# Mutating a nanobody against a Chloracidobacterium anti-sigma regulatory factor

The binder covers a surface where a strand near the target's N-terminus runs beside a helix, presenting a mix of hydrophobic and charged side chains. The target is an anti-sigma regulatory factor (Ser/Thr protein kinase) from Chloracidobacterium, possibly a single domain of it, and the binder is a nanobody of 113 residues.

Target sequence: MSANVPKRIELEIPIAHDNELEAARVAEQLATEIHLGPDCLAEIKMALVEGILNAFEHSGSTIPKVRVEFAVHDEELEVVVQDFGQGFDPSERPSLRPLQRRGYGRMLMESLMDDVKYFTSPQGTRLVMKKRLPKCA

Starting nanobody: QVQLQESGGGLVQPGGSLRLSCAASGTIVKDTVMGWYRQAPGKERELVASILFVGSTSYAESVEGRFTISRDNVKNTLYLQMNSLKPEDTAMYYCRDQLSDSWGQGTQVTVSS

Folding the sequences together gives this model.
Amino acid sequence: MSANVPKRIELEIPIAHDNELEAARVAEQLATEIHLGPDCLAEIKMALVEGILNAFEHSGSTIPKVRVEFAVHDEELEVVVQDFGQGFDPSERPSLRPLQRRGYGRMLMESLMDDVKYFTSPQGTRLVMKKRLPKCA
Amino acid sequence: QVQLQESGGGLVQPGGSLRLSCAASGTIVKDTVMGWYRQAPGKERELVASILFVGSTSYAESVEGRFTISRDNVKNTLYLQMNSLKPEDTAMYYCRDQLSDSWGQGTQVTVSS
């Protein structure tokens, strides 16, 4: 078997004032466990908080929570932020433009993380961010 | 080393209740992300309930409203109160310290008439 079993942390965060900070606190604890340097941790926390706040704003759905997952693979941290918003406006689905409020946020996350992708469906939006761990000594 | 030991499983009738306990050593339950997982025969292990180090809780949809996760910081013990049990809750239940990726040995819960 060639795959490492990843360390995985799974959070569900109620949409409420300052609850994004719980995920940032988990990132801090994870950094201690996997020995992230302070600059990398700061970048991951900034990207994480931005992603969660965007999810809080977009999840004006019947499910008032956001799911956050951390997975440590081999030499990569994967952070997933999942909201449970309702489906797409079909006229906006093909758009490559970010939501207007978050246009700056997407560019910020891309400057902080090594890969940033959005996956949008009728069940919500899934943001996947990745950071290469060898950079984080 | 982190050591986690579950207890409290058993055979129970549908509609019944059980309380699972997870005694921890080598870690402090309030300072980590603790969770209960279960694995039914032939199924993948799934997260059932979790509690953040600050006390926020979350649950799988299949158990929400019936199960309650809690911890006793004096005894350093995690609990899962399981009410209104159904046959589909039959599984081996594990506690896990998510940050250290440490697992207990599991306790069997069987719900049958």

Numbering is sequential along each chain and follows no antibody scheme. Every structure here, and every gain, loss or tie in binding, is a computational estimate rather than a measurement.

At the start, the binder's Y37, R96 and Q98 hydrogen-bond to the target's strand at R8 and E10, while its L52, F53, V54 and L99 rest against the helix and neighbouring strand residues. Each mutant is made from the baseline, the best design so far, and compared with it.

## S to W at position 100

When S to W at position 100 is introduced, predicted binding declines. The binder's S100, in CDR3, only grazes the target's K7 and E33, and with W the complex cannot be modelled reliably. A large indole may fit poorly at this charged edge. S100 stays.

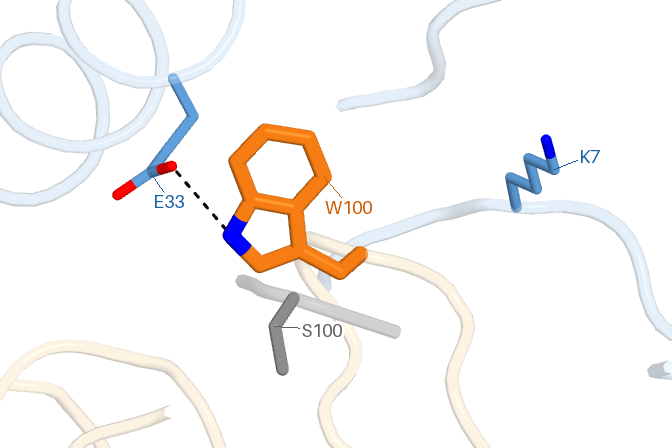
S to W at position 100 near the target's K7 and E33, with the old side chain gray, the new one orange and target residues blue. In every panel, a dashed line is a polar contact in that particular model; the text goes by what most predictions agree on, which may be fewer bonds.

## S to T at position 58

What S to T at position 58 does to computed binding is reduce it. The binder's S58, in CDR2, lies against the target's E12, whereas the mutant finds no convincing placement. T keeps the hydroxyl but adds a methyl, so space may be tight here. The mutation is dropped.

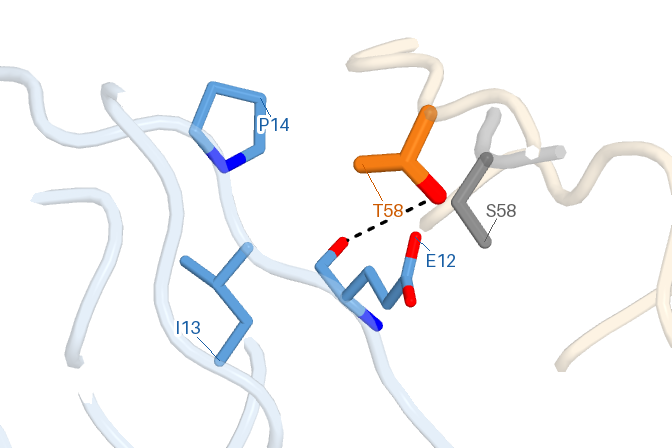
S to T at position 58, with the target's E12, I13 and P14.

## F to R at position 53

With F to R at position 53, interaction with the target is predicted to be disfavoured. The binder's F53, in CDR2, rests on R25 and V26 of the target's helix, and the mutant's binding geometry is uncertain. R probably covers V26 poorly and brings positive charge close to R25. F53 remains.

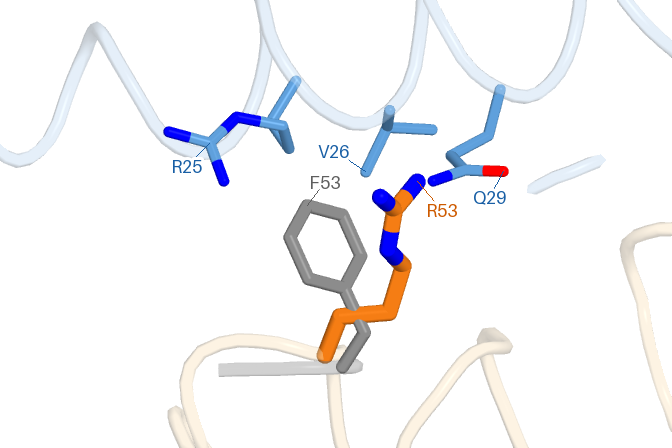
F to R at position 53, laid onto the earlier design's pose, with the target's R25, V26 and Q29.

## L to I at position 99

When L to I at position 99 enters the baseline, modelled binding improves. The binder's L99, in CDR3, touches the target's I9 and Q29. I99 instead meets Q29 and E33 and makes a backbone hydrogen bond to K7. In CDR1, the binder's D31 also gains a backbone hydrogen bond to the target's Q29. Branching nearer the backbone may seat the loop better while keeping it hydrophobic. This mutant becomes the baseline.

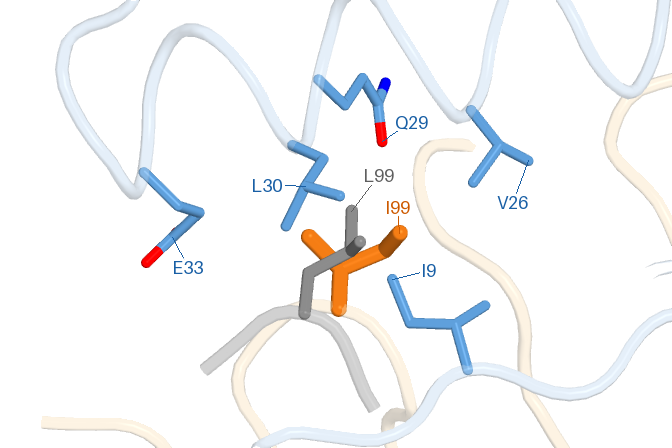
L to I at position 99, with the target's I9, V26, Q29, L30 and E33.

## F to R at position 53, alongside I99

The effect of F to R at position 53 on this baseline is to weaken predicted binding. The binder's F53 now lies across the target's E22, R25, V26 and Q29, with a backbone hydrogen bond to E22. R again yields no dependable model, suggesting that a flexible, charged chain cannot replace the ring even with acidic E22 nearby. F53 is kept.

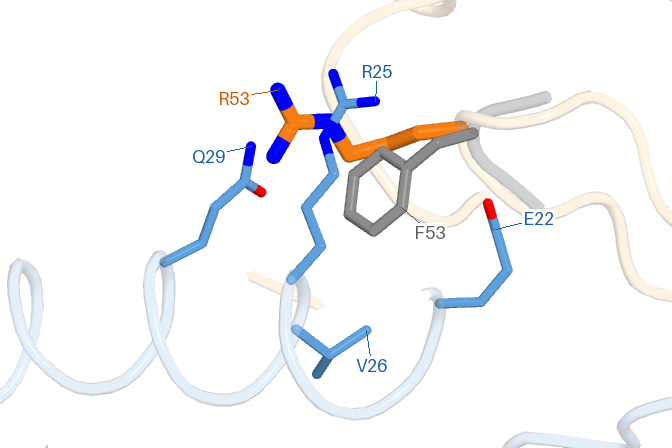
F to R at position 53, laid onto the earlier design's pose, with the target's E22, R25, V26 and Q29.

## S to Q at position 100

Under S to Q at position 100, the computed interaction is essentially unaffected. The binder's S100 just brushes the target's K7, while Q100 reaches E33 with a hydrogen bond. This edge seems to tolerate a flexible polar chain better than W, but a bond here may do little more than replace one to water. The baseline is unchanged.

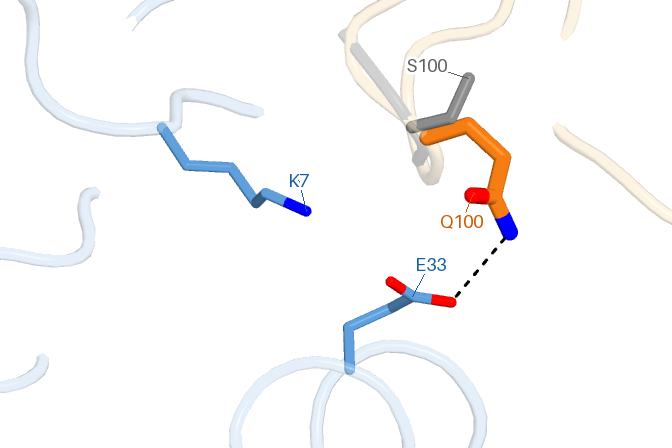
S to Q at position 100, with the target's K7 and E33.

## V to I at position 54

When V to I at position 54 is introduced, predicted binding holds steady. Both side chains, in the binder's CDR2, sit against the target's E22. The extra carbon finds no new partner and presumably offers little to a carboxylate. V54 stays in the baseline.

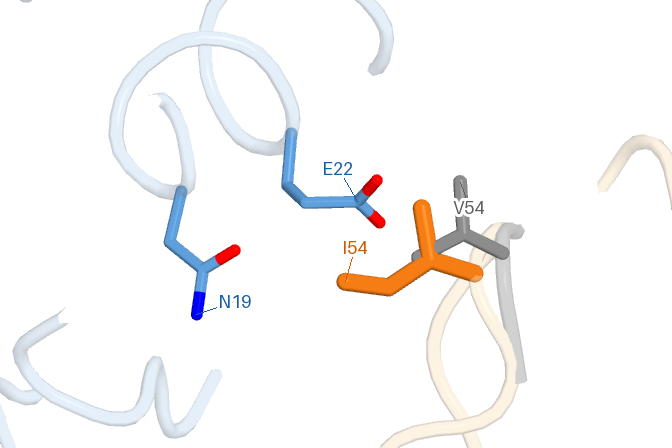
V to I at position 54, with the target's N19 and E22.

## S to N at position 50

What S to N at position 50 does to modelled binding is improve it. The binder's S50, in CDR2, makes no lasting contact, but N50 hydrogen-bonds to the backbone of the target's E12. The longer amide appears to reach a polar group on the strand that S falls short of. N50 is carried forward.

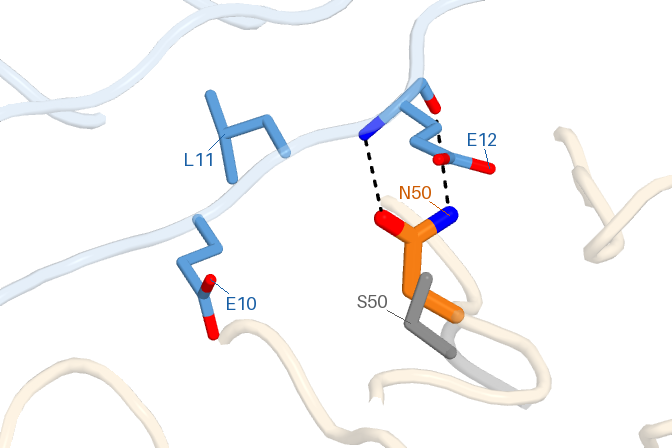
S to N at position 50, with the target's E10, L11 and E12.

## N to F at position 50

With N to F at position 50, the predicted interaction is strongly disfavoured. The binder's N50 bonds to the backbone of the target's E12, and with F no trustworthy complex emerges. A phenyl ring cannot make that hydrogen bond and may also crowd the strand. N50 remains.

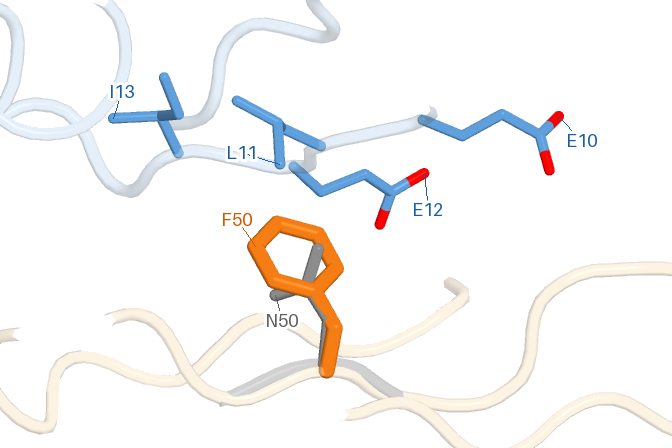
N to F at position 50, laid onto the earlier design's pose, with the target's E10, L11, E12 and I13.

## I to H at position 99

When I to H at position 99 is introduced, computed binding falls sharply. The binder's I99 contacts the target's Q29 and makes a backbone hydrogen bond to K7, while the mutant cannot be placed with confidence. A flat, polar imidazole probably suits this spot less well than either I or L. The mutation is discarded.

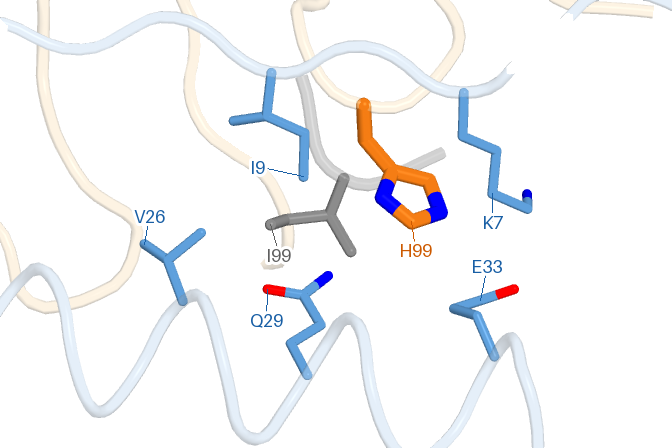
I to H at position 99, with the target's K7, I9, V26, Q29 and E33.

## Y to E at position 59

What Y to E at position 59 does to predicted binding is improve it greatly. This CDR2 position makes a backbone hydrogen bond to the target's K65 both before and after, with no new salt bridge. Elsewhere, the binder's Y37 settles against the target's E10, and its S58 gains a hydrogen bond to the target's E12. Removing the ring may let the binder sit more snugly, though the contacts at position 59 do not explain the gain. E59 joins the baseline.

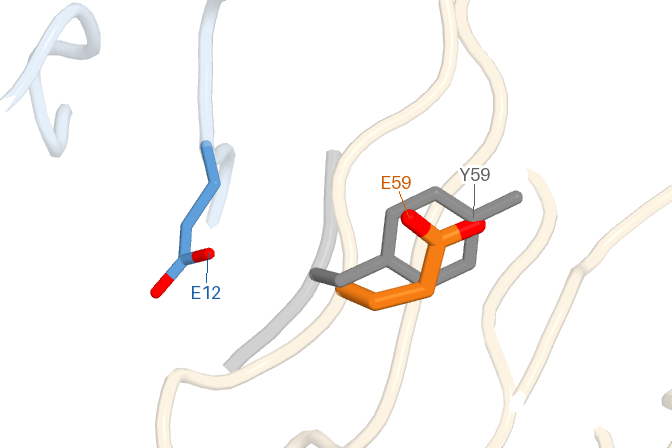
Y to E at position 59, with the target's E12.

## F to L at position 53

Under F to L at position 53, the modelled interaction is disfavoured. The binder's L53 keeps the backbone hydrogen bond to the target's E22 and still touches R25 and Q29, but loses the ring's packing against E22 and V26. The binder's I99 shifts from the target's V26 to E33, and its E64 gains a salt bridge with the target's K65. These additions apparently cannot make up for uncovering V26. F53 is retained.

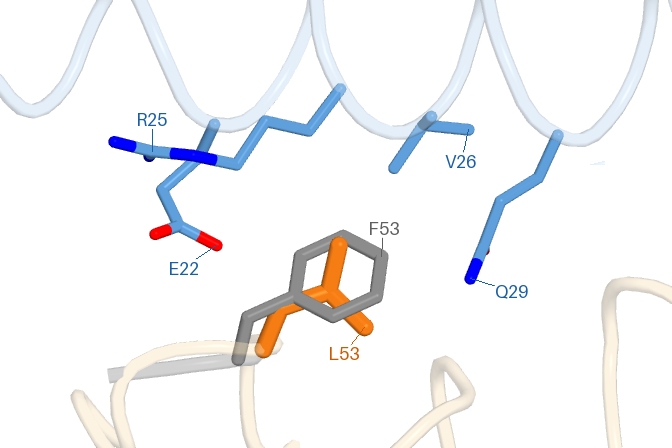
F to L at position 53, with the target's E22, R25, V26 and Q29.

## V to N at position 54

When V to N at position 54 is introduced, predicted binding improves. Like V54, the binder's N54 lies against the target's E22 and makes a backbone hydrogen bond to it, but its amide adds hydrogen bonds to N19 and E22. This polar part of the helix seems to reward matching polar groups, which neither V nor I supplies. This mutant becomes the baseline.

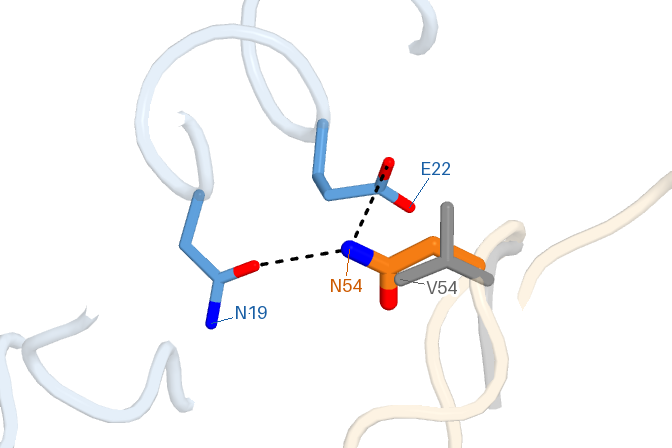
V to N at position 54, with the target's N19 and E22.

## N to F at position 50, alongside N54 and E59

The effect of N to F at position 50 on this baseline is a large drop in computed binding. The binder's F50 presses against the target's L11 and E12, but gives up the hydrogen bond to the E12 backbone. The binder's N54 also loses a hydrogen bond to the target's E22, and its S58 loses packing against E12 and P14. The ring plausibly pushes CDR2 out of position. N50 stays.

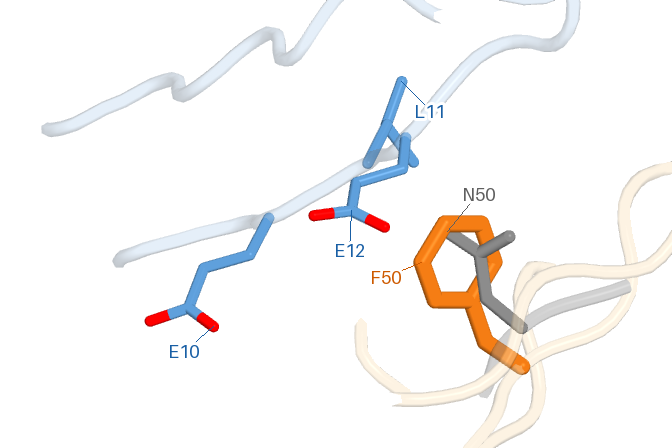
N to F at position 50, with the target's E10, L11 and E12.

## E to S at position 59

With E to S at position 59, the predicted interaction is about the same. Both binder residues make the backbone hydrogen bond to the target's K65. Negative charge therefore looks dispensable, and the earlier gain more likely comes from removing Y. The baseline keeps E59.

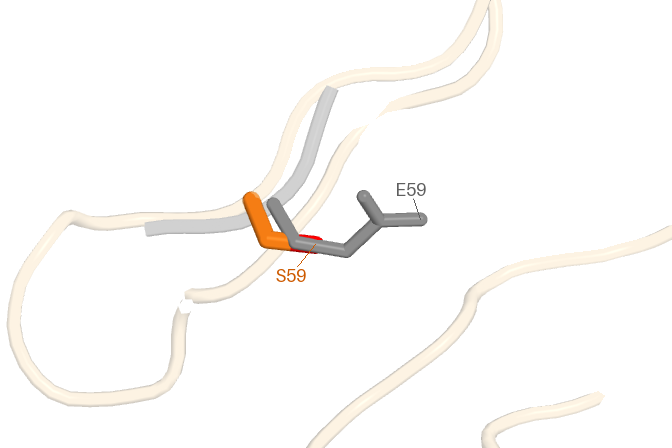
E to S at position 59, with no target residue close enough to be drawn.

## The final design and the target's preferences

The best design carries S to N at position 50, V to N at position 54, Y to E at position 59 and L to I at position 99. Its modelled interface is confident, and it is predicted to bind far better than the starting nanobody.

Final nanobody: QVQLQESGGGLVQPGGSLRLSCAASGTIVKDTVMGWYRQAPGKERELVANILFNGSTSEAESVEGRFTISRDNVKNTLYLQMNSLKPEDTAMYYCRDQISDSWGQGTQVTVSS

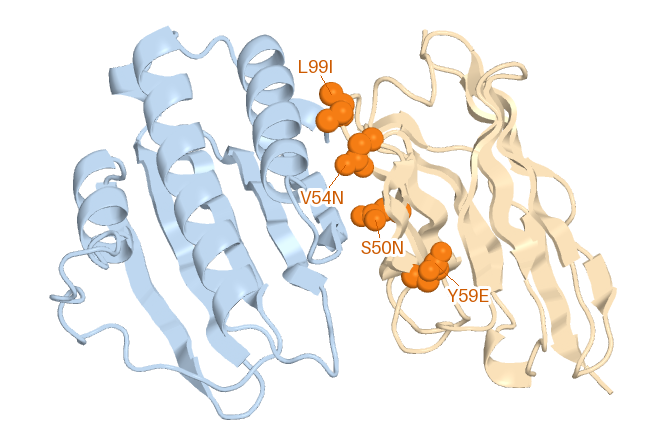
The whole final complex, with the target pale blue, the binder pale orange and the side chains that differ from the start as orange spheres.

Along the target's strand, the predictions favour compact polar partners: N at binder position 50 for the E12 backbone, and S at position 58 for E12 and P14. The binder's Y37, R96 and Q98 hydrogen-bond to the target's R8 and E10, and its V33 covers L11, though these positions are not varied.

On the helix, the predictions favour an aromatic F at binder position 53 and a branched aliphatic I at position 99, together covering the target's V26 and Q29. They also favour an amide at position 54, facing the target's N19 and E22. Position 59 does about equally well with E or S, and position 100 with S or Q.

The choices to avoid, by these predictions, are rings at binder positions 50, 59, 99 and 100, even the slightly larger T at position 58, and R or L in place of F53.